Substitutions in an antibody Fv against a Thiocapsa protein

The target was the Tat pathway signal sequence domain protein from Thiocapsa.

Target sequence: MNHRNLMQALLLLSIGTFTGIGSAQEIKLELNKMEPQPETKACRAYLVFDNSAGPAIEALQLDLILFDQAGVIVRRLAVDTAPLRAAKTTVKLFDIPVLDCADIRRILINEVLECRDAEGPQTDCIERLTLSTRAETQLVK

Starting heavy (HC) and light (LC) variable domains, each numbered sequentially: VH: QVQLVQSGAEVKKPGSSVKVSCKASGGTFSDFIIHWVRQAPGQGLEWIGRIRTINDVTNYNQKFKGRATITADKSTSTAYMELSSLRSEDTAVYYCARFIDPTDLDGDYWGQGTLVTVSS VL: QIQLTQSPSSLSASVGDRVTITCSASSSDIDIYWYQQKPGKAPKAWIYYTSYLESGVPSRFSGSGSGTDYTLTISSLQPEDFATYYCQQNFGLAYTFGGGTKVEIK

None of these binders was made or tested, so all structures and binding outcomes are predictions.

1. The first trial combined HC T103F, LC N90L and LC G92L. HC T103 had grazed target V79, D80, L93 and F94, while both LC residues made backbone hydrogen bonds to target Q61. Predicted affinity was far lower, so the starting design stayed. No reliable pose emerged; added bulk may have crowded the interface.

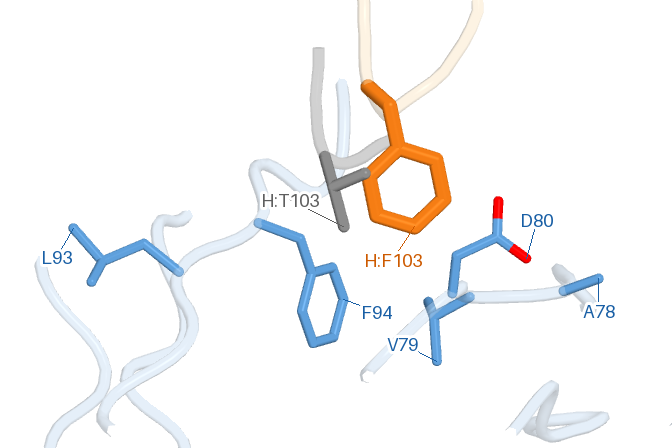
HC T103F near target V79, D80 and F94, with the old side chain gray, the new one orange and target residues blue. Throughout, dashed lines are the polar contacts of just the one model drawn; the text counts only contacts that most of the models share.

2. LC Y49F changed a ring resting on target P97, and LC N90F a residue whose backbone bonded to target Q61. The ranking hardly moved, and neither was kept. LC F49 contacted target L77 and P97, and LC F90 preserved the backbone bond, suggesting that neither original polar group was essential.

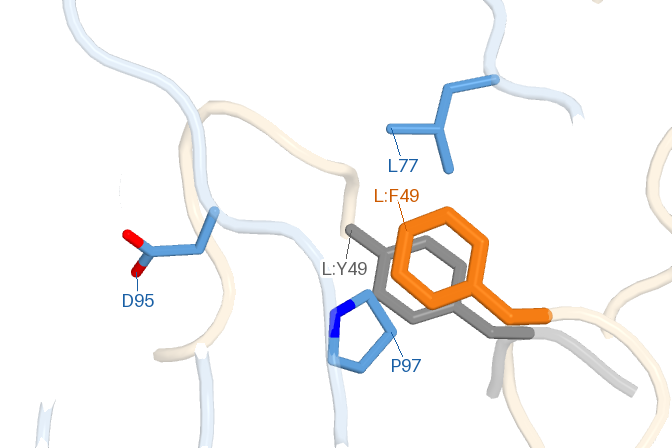
LC Y49F beside target L77, D95 and P97.

3. HC R52Y was paired with LC D31I. The arginine had formed a salt bridge with target D80 and contacted A82 and P83; the aspartate had skimmed target R76, L77 and A78. The variant ranked lower and was dropped. It adopted a different pose, with HC Y52 hydrogen-bonded to target D63. Losing the salt bridge may have removed an anchor.

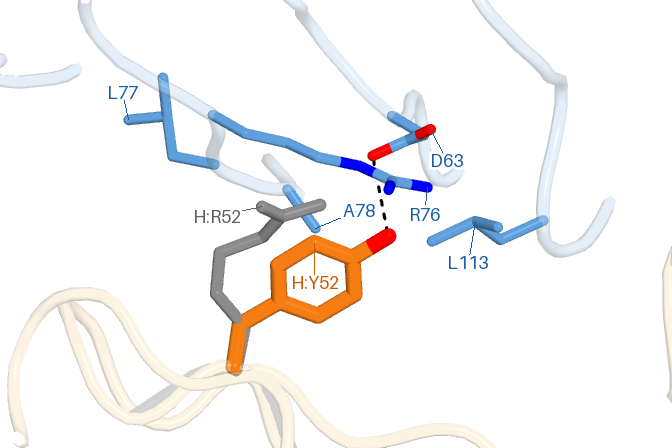
HC R52Y near target D63, L77, A78 and L113, with the old binder overlaid on the new pose.

4. Next came HC V57N, HC T58Y and LC G92Y. The valine had touched target E58, while the threonine and glycine backbones bonded to target R116 and Q61, respectively. The modelled interface deteriorated, and the set was discarded. HC N57 bonded to target E114 and LC Y92 met target L113, but both backbone bonds vanished and HC R52 left target P83, losses that perhaps outweighed the gains.

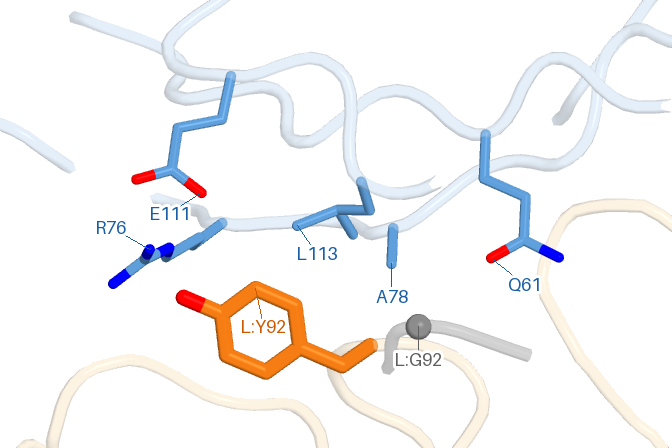
LC G92Y among target Q61, R76, A78 and L113.

5. This trial made HC V57Y, LC D31N and LC L93Y. HC V57 had contacted target E58, LC D31 had brushed target R76, and LC L93 had lain against target Q61, D80 and E114. The calculation favored this variant, which became the best design so far. HC Y57 covered target A59, E114 and R116 and hydrogen-bonded to E114; LC Y93 bonded to target D80. Tyrosine plausibly suited these polar strands by offering both a ring and a hydroxyl, though no substitution was isolated.

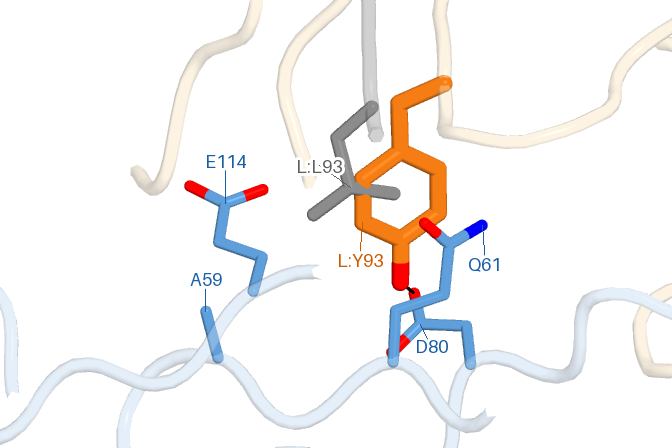
LC L93Y beside target Q61, D80 and E114.

6. HC Y57Q replaced the ring over target A59, E114 and R116, while LC Y48L and LC Y52N replaced tyrosines near target T40. Predicted affinity was about the same, and the trial 5 design stayed. HC Q57 retained only target A59, and the LC replacements made little contact, so none of these rings appeared indispensable.

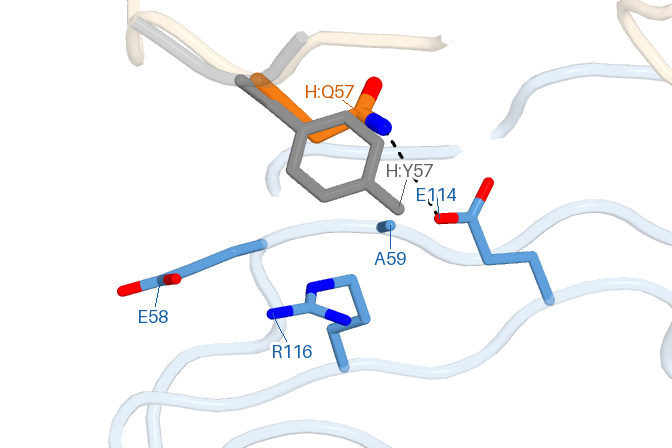
HC Y57Q facing target A59, E114 and R116.

7. HC Y57S shortened that same HC side chain, and LC N31R altered one lightly touching target R76, L77 and P97. The result was expected to be a much weaker binder and was rejected. Its pose was too uncertain to interpret, but arginine near target R76 could have caused repulsion, and serine offered little packing surface.

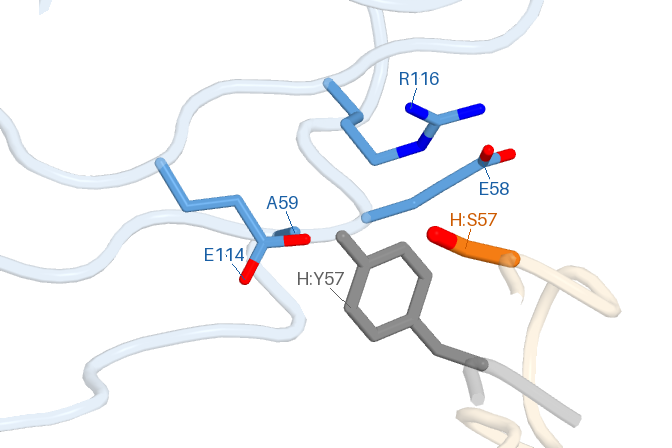
HC Y57S with target E58, A59, E114 and R116.

8. LC Y48A trimmed a framework residue grazing target T40, and LC G92S added a side chain near target Q61, A78 and L113. The variant ranked about level and was not adopted. LC A48 had no stable contact and LC S92 only brushed target Q61. Serine perhaps fitted where leucine and tyrosine had been too large.

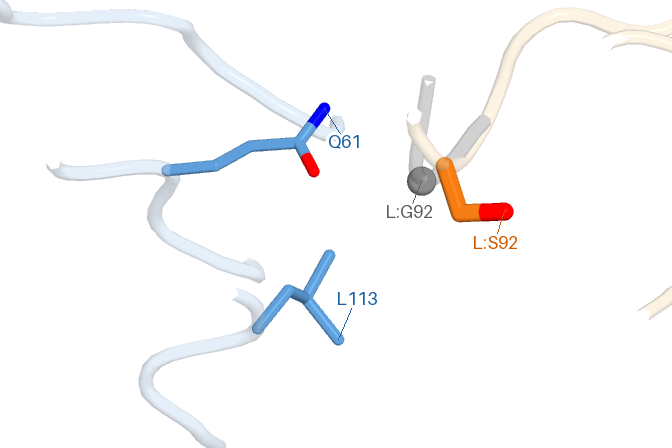
LC G92S near target Q61 and L113.

9. HC I33S, HC I100E and LC N31D were tried together. HC I33 had skimmed target D80, HC I100 had no lasting contact, and LC N31 had bordered target R76. The calculation disfavored the set, so it was dropped. LC D31 only grazed target R75 and R76, while HC R52 lost its packing against target A82 and P83 and approached positively charged target K92. That shift, or the added acids, may have been costly.

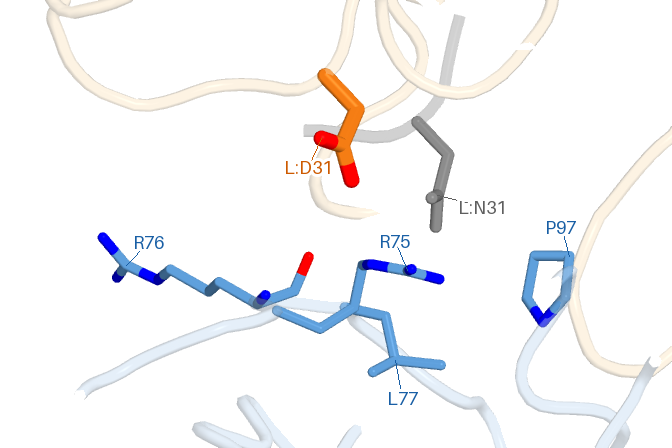
LC N31D near target R75, R76, L77 and P97.

10. HC I33S, near target D80, returned with LC N90R, where asparagine now scarcely reached target Q61. Predicted affinity was higher, making this the best design so far. Neither new residue contacted the target steadily, although HC R52 traded packing against target A82 and P83 for D80. The contacts did not clearly explain the gain.

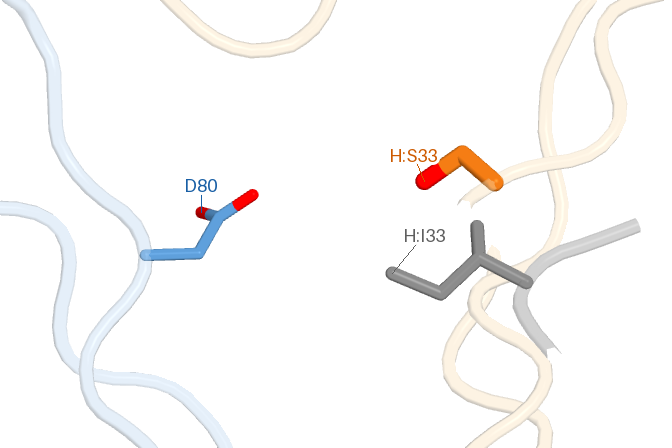
HC I33S beside target D80.

11. LC N31Q changed a residue brushing target R76, and LC F91D replaced a ring nestled among target D63, R76, L77, A78 and L113. The pair ranked far lower and was discarded. No dependable pose was found. Exchanging hydrophobic packing for a negative charge beside target D63 was a likely cause, though LC N31Q could have contributed.

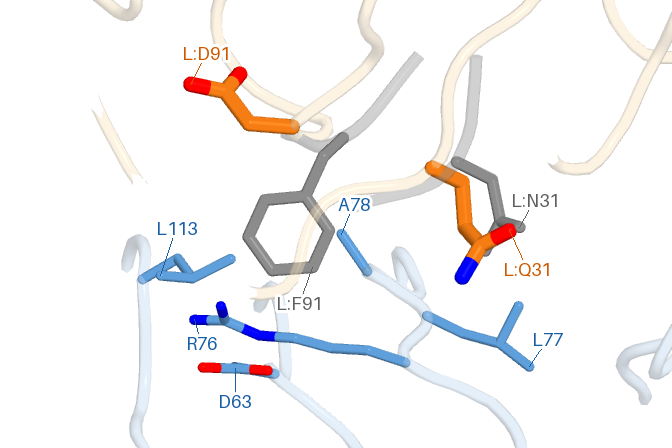
LC F91D and LC N31Q overlaid on the earlier pose, with target D63, R76, L77, A78 and L113.

12. HC R50Y, HC Y57R and LC S27T followed. HC R50 had formed a salt bridge with target D80, HC Y57 had bonded to target E114 and R116, and LC S27 had grazed target R76. The modelled interface deteriorated sharply, and none was kept. HC Y50 lost contact, while HC R57 paired with target D80 and E114 but sat near target R116. The new salt bridges apparently could not offset that repulsion and the lost anchor.

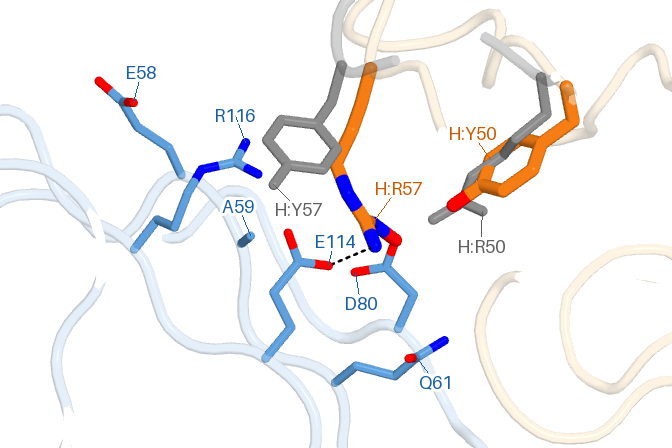
HC Y57R and HC R50Y near target D80, E114 and R116.

13. This trial introduced HC F32Y, HC P102L and LC D29F. HC F32 had no stable contact, HC P102 had rested on target V79 and F94, and LC D29 had skimmed target R76. The variant was expected to be a weaker binder and was dropped. HC L102 kept a backbone bond to target D95 but exchanged V79 for L77, and LC F29 met target R76. Losing proline's rigidity, or an acid near that arginine, may have mattered.

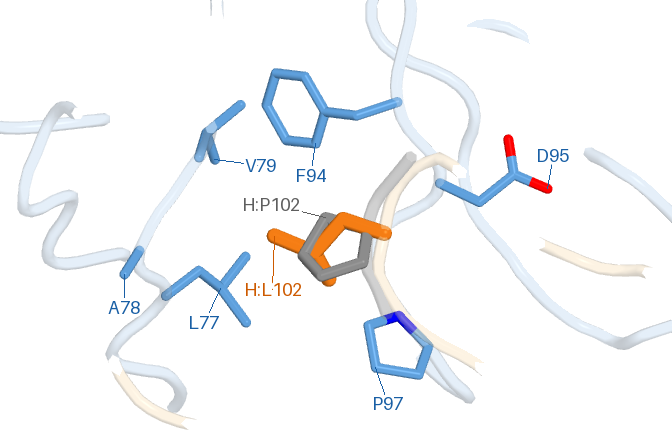
HC P102L among target L77, V79, F94 and D95.

14. HC T53P, HC D101T and LC A94P changed loop residues with no steady target contact. The variant ranked higher than the trial 10 design and was kept. The replacements also stayed off the target, but HC R52 regained packing against target A82 and P83 and a bond to the target E58 backbone. The prolines may have stiffened their loops, although HC D101T could equally have helped.

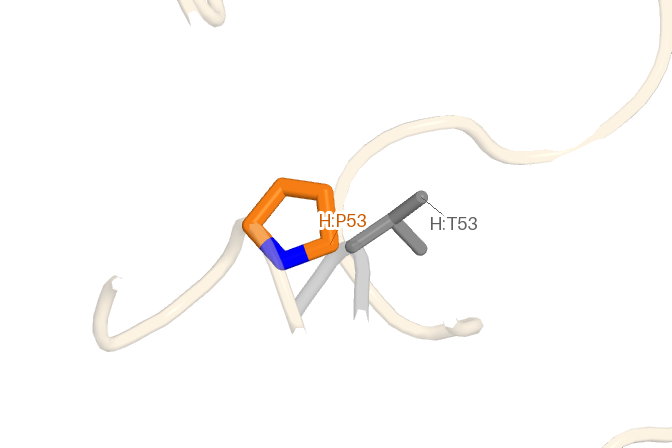
HC T53P, with no target residue close enough to show.

The overall best design came from trial 14 and carried HC I33S, T53P, V57Y and D101T with LC D31N, N90R, L93Y and A94P. Its modelled interface was confident, and its predicted affinity was far higher than at the start.

Final sequences: VH: QVQLVQSGAEVKKPGSSVKVSCKASGGTFSDFSIHWVRQAPGQGLEWIGRIRPINDYTNYNQKFKGRATITADKSTSTAYMELSSLRSEDTAVYYCARFITPTDLDGDYWGQGTLVTVSS VL: QIQLTQSPSSLSASVGDRVTITCSASSSDINIYWYQQKPGKAPKAWIYYTSYLESGVPSRFSGSGSGTDYTLTISSLQPEDFATYYCQQRFGYPYTFGGGTKVEIK

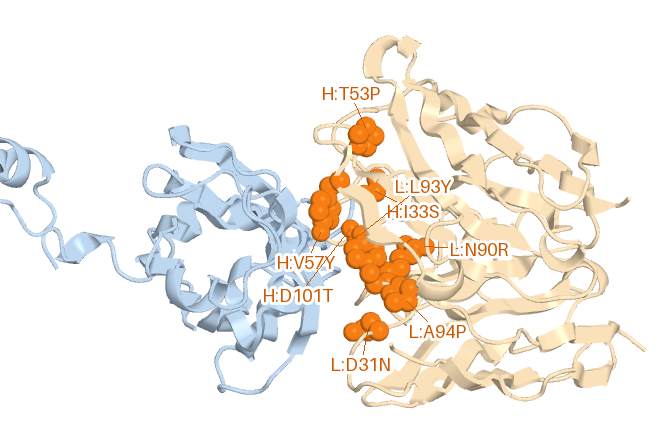
The final complex, with the target pale blue, the binder pale orange and side chains differing from the start as orange spheres.

For this target, the predictions favored arginines at HC 50 and 52 to pair with target D80, an aromatic ring at LC 91 against target L77, A78 and L113, and proline at HC 102 beside target V79 and D95. Tyrosines suited HC 57 and LC 93, although glutamine was tolerated at HC 57. Loop positions outside the contact surface also offered predicted gains.

Disfavored variants removed either anchoring arginine, put an acid at LC 91, placed bulky residues at LC 92, or brought positive charge near target R76 or R116. Because every trial combined substitutions, each of these preferences remains an inference.